# Swapping side chains on a nanobody against a DUF3052 protein

The target is a DUF3052 domain-containing protein from the Terrabacteria group.

Target sequence: MDASVIKKLQFKSGTKAAVLNAPPGYVDESIPVSESLTGAAGQSLDFVQVFVRNAGDLARVIPEVQKALKHDGLLWISYPKGSSKVKTDLNRDILWKEMEQYHLLGVSLVSIDETWSAMRFRPADKVGSSP

Starting nanobody, numbered sequentially along the chain: ELQLVESGGGLVQAGGSLTVSCAASGRTSSIYAMGWSRQAPGKERELVAGISRSGTKFYADTVKGRFTISRDNAKNTLYLQMNSLKPEDTAMYYCAAIVFTDDDVLSAYWGQGTQVTVSG

Predicted complex (target, then binder):
Amino acid sequence: MDASVIKKLQFKSGTKAAVLNAPPGYVDESIPVSESLTGAAGQSLDFVQVFVRNAGDLARVIPEVQKALKHDGLLWISYPKGSSKVKTDLNRDILWKEMEQYHLLGVSLVSIDETWSAMRFRPADKVGSSP
Amino acid sequence: ELQLVESGGGLVQAGGSLTVSCAASGRTSSIYAMGWSRQAPGKERELVAGISRSGTKFYADTVKGRFTISRDNAKNTLYLQMNSLKPEDTAMYYCAAIVFTDDDVLSAYWGQGTQVTVSG
Repeated sequence: MDASVIKKLQFKSGTKAAVLNAPPGYVDESIPVSESLTGAAGQSLDFVQVFVRNAGDLARVIPEVQKALKHDGLLWISYPKGSSKVKTDLNRDILWKEMEQYHLLGVSLVSIDETWSAMRFRPADKVGSSP
Repeated sequence: ELQLVESGGGLVQAGGSLTVSCAASGRTSSIYAMGWSRQAPGKERELVAGISRSGTKFYADTVKGRFTISRDNAKNTLYLQMNSLKPEDTAMYYCAAIVFTDDDVLSAYWGQGTQVTVSG
């Protein structure tokens, strides 16, 4: 995760953070993030980024993320761009729809690199409260 | 350009019912969710109810069981049926929409609001 990505994702110094299923080289030792949710029970995390390659990944991971992340903490779901060579059943519209079952609504979309996009999700009760 | 116009507000007695409507026009095919927020004098705007493109409904805890959100896609019109109204429900009610633009930018659009006043 480089400096431009840190800024796009609103990642701040001192953040209790996890980055899950990241591609090789994305997380390096200079960035203080966990690569698992171990020890994050009780919604203690401020930030979670999850790399998913298909809709099945969401079902496996999002319930556990919701247990670990603070209510309205920063949640980013990264998925392969349509222009990438990564095989996926996800795109912007499918991801947005799939997250509704968790009462999470997409509110921002950024590019991570040529392969990956990231969408920020918030609890539905928070989305209409701040124009 | 997406435009949202609220109507149906008014004065109602406590315990009564009222329906507010939001007519959407323009780029309505790009709407991913619509909803109602409200703002009472001296308070922050708060979410009341929302409905996604797929029809999933969301409600604030303060209105669950009393308010019902619905949408008529043929008329591009959003409704909020408000039952068992309380003086605390008095507020300006705003329609909102979440839209992806052609450049993958998420934007929120707001109407001008319709006043609901609950007396008694």

All structures here, and all verdicts on binding, are computed rather than measured.

## Y32F, T56N and T101Q

Q: Does swapping the binder's Y to F at position 32, T to N at 56 and T to Q at 101 compromise binding?

A: Yes, predicted binding weakens. Originally, Y32 in CDR1 hydrogen-bonds to target R92 and D93, T56 in CDR2 hydrogen-bonds to target E100, and T101 only grazes the surface. Phenylalanine lacks tyrosine's hydroxyl, but this candidate cannot be placed reliably, so the cause stays open.

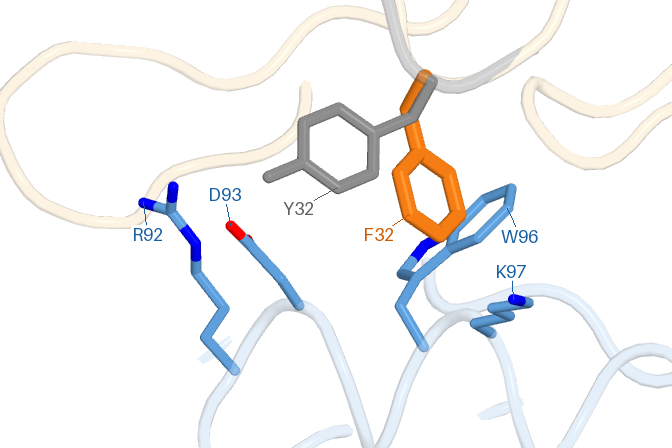
Y to F at position 32, overlaid on the earlier pose, with the old side chain gray, the new one orange, and target R92, D93, W96 and K97 blue. The close-ups each come from a single predicted structure, whose polar contacts are dashed; the text goes by what most predictions agree on, which may be fewer bonds.

## Y32W and D104S

Q: What do Y to W at position 32 and D to S at 104 do to affinity?

A: They lower predicted affinity, leaving the pose uncertain. Tryptophan may be too bulky beside target D93 and W96, and serine cannot replace the salt bridge from binder D104 to target R92.

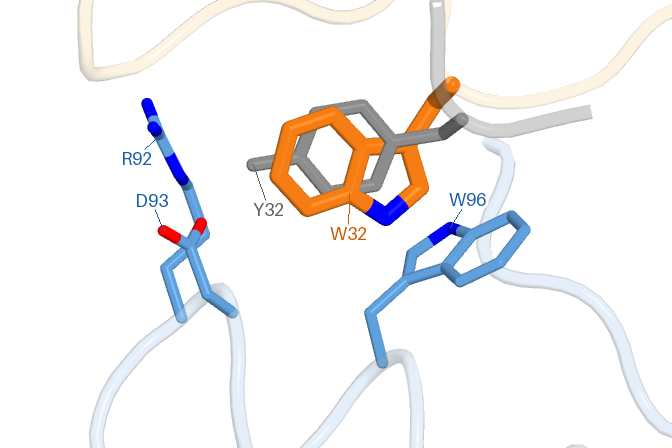
Y to W at position 32, with target R92, D93 and W96.

## S52N and I98Q

Q: Does the candidate with S to N at position 52 and I to Q at 98 outperform the start?

A: No, it is predicted to underperform badly, with no dependable pose. Binder S52 lies against target W96 and hydrogen-bonds to E100, while binder I98 touches target V127. Asparagine may crowd the first site, and glutamine may be too polar for the second.

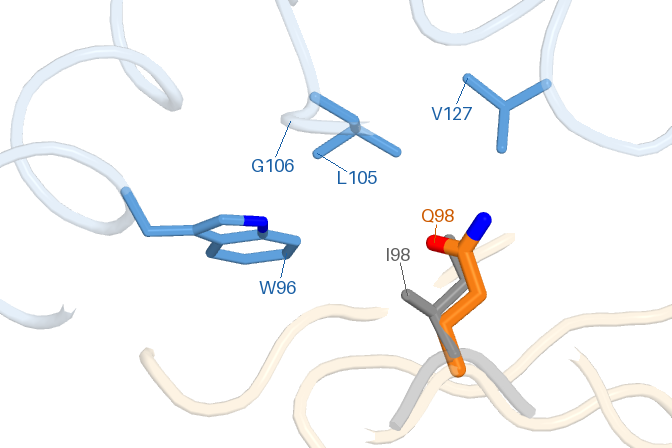
I to Q at position 98, overlaid on the earlier pose, with target W96, L105, G106 and V127.

## Y32L and F100S

Q: Do Y to L at position 32 and F to S at 100 compromise binding?

A: Yes, predicted binding falls sharply. In CDR3, F100 rests against target R92, W96, L109 and M119, a patch serine is probably too small to cover. Leucine also gives up tyrosine's hydrogen bonding. The new contacts are unresolved.

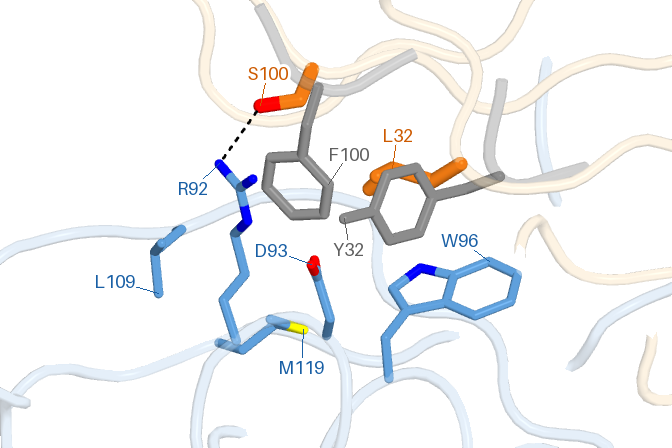
F to S at position 100 and Y to L at 32, with target R92, D93, W96, L109 and M119.

## M34T, F58Y and T101I

Q: How do M to T at position 34, F to Y at 58 and T to I at 101 affect affinity?

A: Computed affinity drops, so the start remains the current lead. Of these binder residues, only F58 makes substantial contact, against target H103, L105 and A124. An added hydroxyl might fit poorly there, but no trustworthy pose shows this.

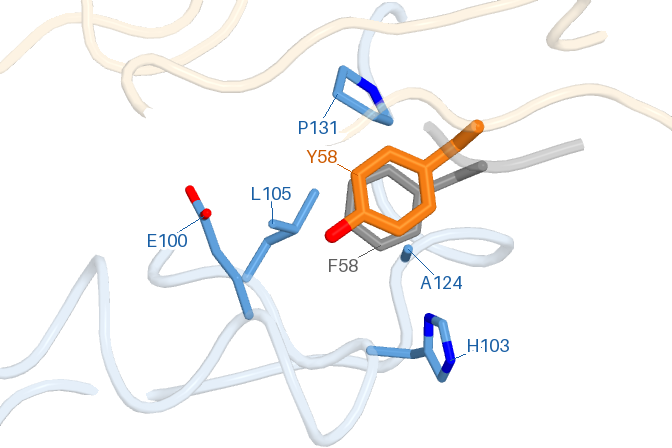
F to Y at position 58, with target H103, L105 and A124.

## Y32A and D103E

Q: Does the candidate with Y to A at position 32 and D to E at 103 outperform the current lead?

A: Yes, it is predicted to bind better, and both swaps carry forward. A32 loses tyrosine's hydrogen bonds but still touches target W96. Where D103 had no lasting contact, E103 makes a backbone hydrogen bond to target R92. Binder L106 also reaches target M119. These gains apparently outweigh the losses, which include binder D104's salt bridge and packing.

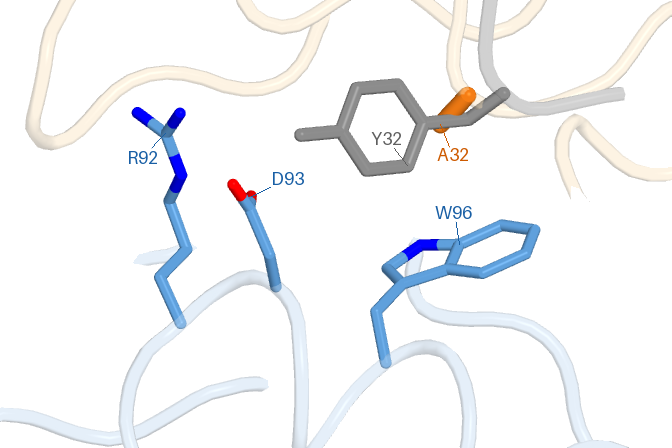
Y to A at position 32, with target R92, D93 and W96.

## D102S and A108I

Q: Do D to S at position 102 and A to I at 108 compromise binding?

A: No, they greatly strengthen predicted binding, and both are kept. D102 only brushed target R92, whereas S102 makes a backbone hydrogen bond to it. I108 reaches target V107, which alanine did not, and binder I98 gains contact with target W96. Broader hydrophobic packing plausibly contributes.

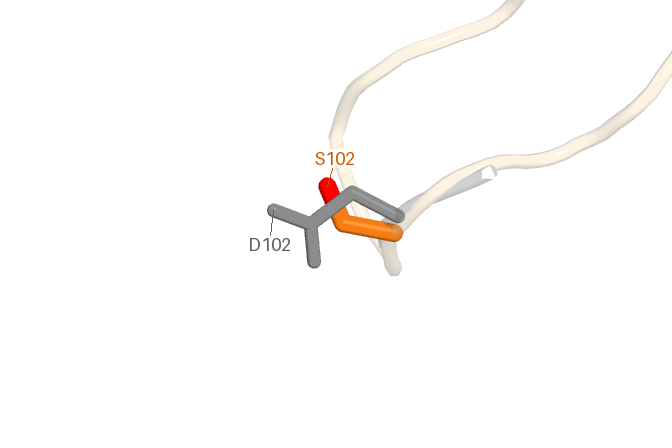
D to S at position 102, with no target residue close enough to draw.

## R53D and V105W

Q: What do R to D at position 53 and V to W at 105 do to affinity?

A: They lower modelled affinity. Neither residue at 53 holds a contact, and binder W105 skims target L109 just as valine does. The contacts do not explain the loss.

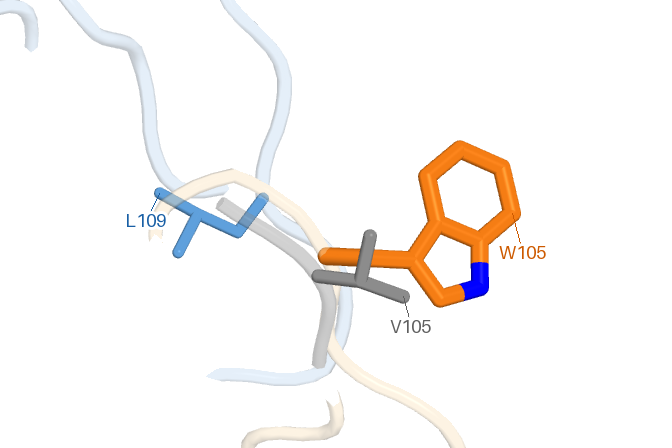
V to W at position 105, with target L109.

## E103D and I108P

Q: Does the candidate with E to D at position 103 and I to P at 108 beat the current lead?

A: No, its predicted binding is far worse. D103 forms a salt bridge with target R92, which E103 only grazes in the current lead. However, proline loses target V107, and binder I98 loses target W96 and L105. The packing seems to matter more than the new charge pair.

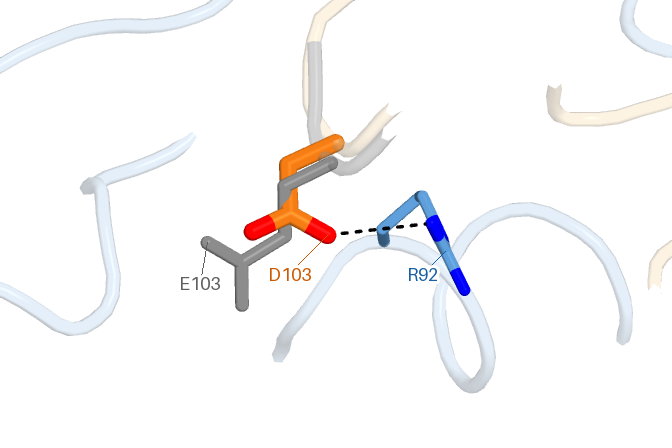
E to D at position 103, with target R92.

## F58S, D104K and L106A

Q: Do F to S at position 58, D to K at 104 and L to A at 106 compromise binding?

A: Yes, predicted binding suffers heavily, and no clear pose emerges. Binder F58 covers target H103, L105 and A124, while binder L106 lies along target G106, V107, S108 and M119. Shrinking both probably strips away packing. The charge reversal at 104, a marginal contact, has an unknown share.

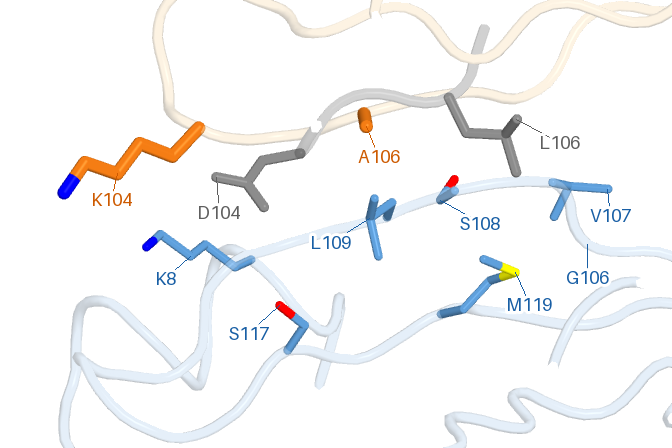
L to A at position 106 and D to K at 104, with target G106, V107, S108, L109 and M119.

## S52T, T56R and T101V

Q: What happens to affinity with S to T at position 52, T to R at 56 and T to V at 101?

A: Predicted affinity rises, making this the current lead. T52 keeps serine's contacts with target W96 and E100 and adds packing against the latter. R56 turns a hydrogen bond to target E100 into a salt bridge and lies along target Q101. A closer hold on this acidic site likely helps, although binder F100 loses target M119. Position 101 has no persistent contact either way.

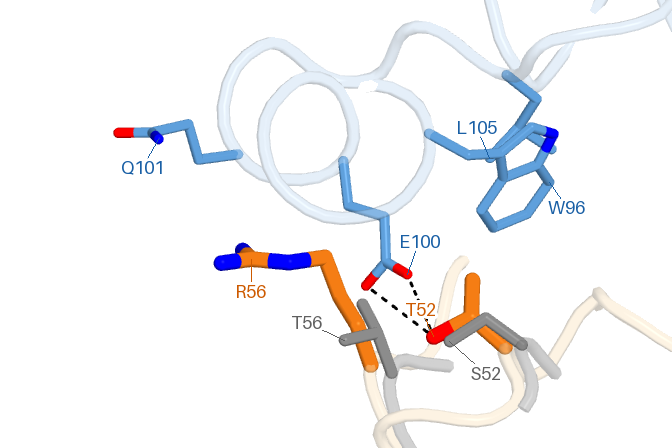
S to T at position 52 and T to R at 56, with target W96, E100, Q101 and L105.

## T52H and S54R

Q: Does the candidate with T to H at position 52 and S to R at 54 outperform the current lead?

A: No, it is expected to bind far more weakly. Both original side chains are small and hydrogen-bond to target E100. Larger ones may not fit, though the pose is too uncertain to confirm it.

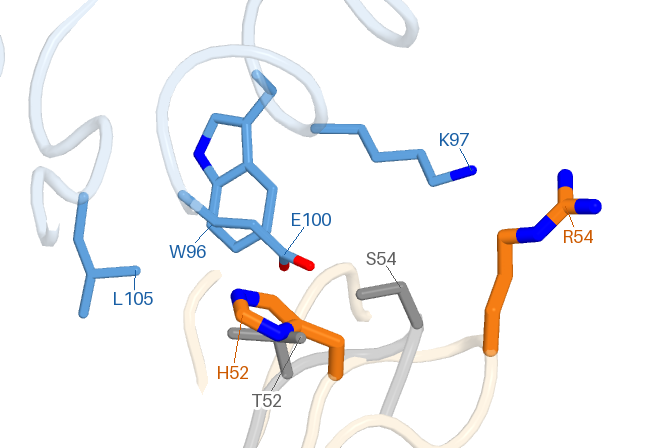
T to H at position 52 and S to R at 54, with target W96, K97, E100 and L105.

## F58I and D104W

Q: Do F to I at position 58 and D to W at 104 compromise binding?

A: Yes, modelled binding declines. I58 keeps target H103 but loses L105 and A124. Binder R56 loses its salt bridge, and binder L106 leaves target M119. New framework contacts and W104's packing against target L109 and V110 apparently cannot compensate.

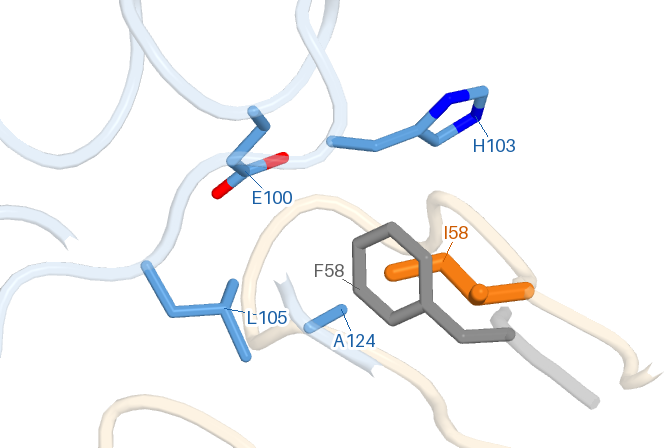
F to I at position 58, with target E100, H103, L105 and A124.

## S102Q and E103R

Q: What do S to Q at position 102 and E to R at 103 do to affinity?

A: They reduce predicted affinity. In the current lead, target R92 has a backbone hydrogen bond with binder S102 and now a salt bridge with binder E103. Both disappear, and the new arginine may repel the target's.

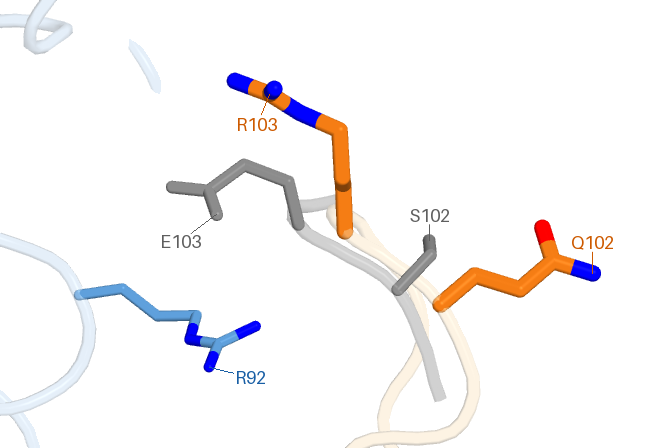
E to R at position 103 and S to Q at 102, with target R92.

## A33F and F100Q

Q: Does the candidate with A to F at position 33 and F to Q at 100 outperform the current lead?

A: No, predicted binding falls far short. F33 keeps target W96 and adds L105, but Q100 trades packing against W96 for a hydrogen bond to target D93. Binder I98 loses target L105 and V127, and binder E103 loses its salt bridge. The missing ring at 100, added bulk at 33, or both could be responsible.

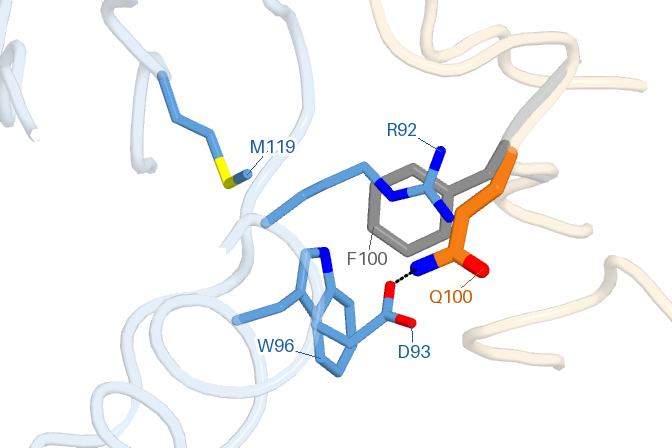
F to Q at position 100, with target R92, D93, W96 and M119.

## What this target wants

The best design is predicted to bind far better than the start. It carries A32, T52, R56, V101, S102, E103 and I108.

Final sequence: ELQLVESGGGLVQAGGSLTVSCAASGRTSSIAAMGWSRQAPGKERELVAGITRSGRKFYADTVKGRFTISRDNAKNTLYLQMNSLKPEDTAMYYCAAIVFVSEDVLSIYWGQGTQVTVSG

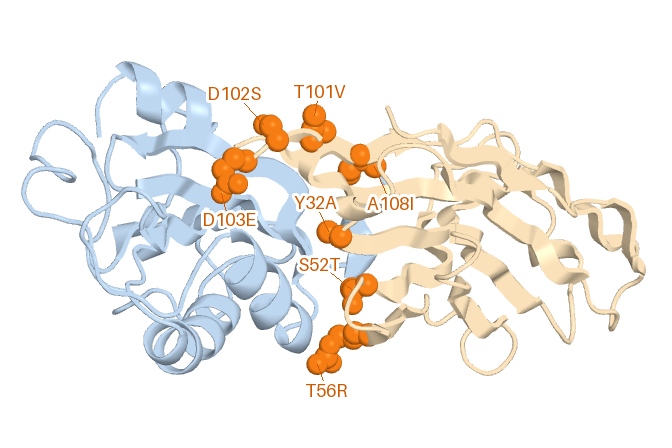
The final complex, with the target pale blue, the binder pale orange and changed side chains as orange spheres.

Every swap came with others, so individual roles are inferences. The predictions favor hydrophobic binder residues across the site: F100 and I98 on target W96, F58 beside target L105, and L106 and I108 along the strand around target V107. Alanine suffices at binder positions 32 and 33.

They also favor matching the target's charged helix residues. Target E100 suits small hydroxyl side chains at binder positions 52 and 54, with arginine at 56. Target R92 suits serine at binder position 102 and glutamate at 103.

The predictions argue against shrinking binder F58 or L106, making 98 or 100 polar, crowding 52 and 54, or placing a positive charge at 103 or proline at 108.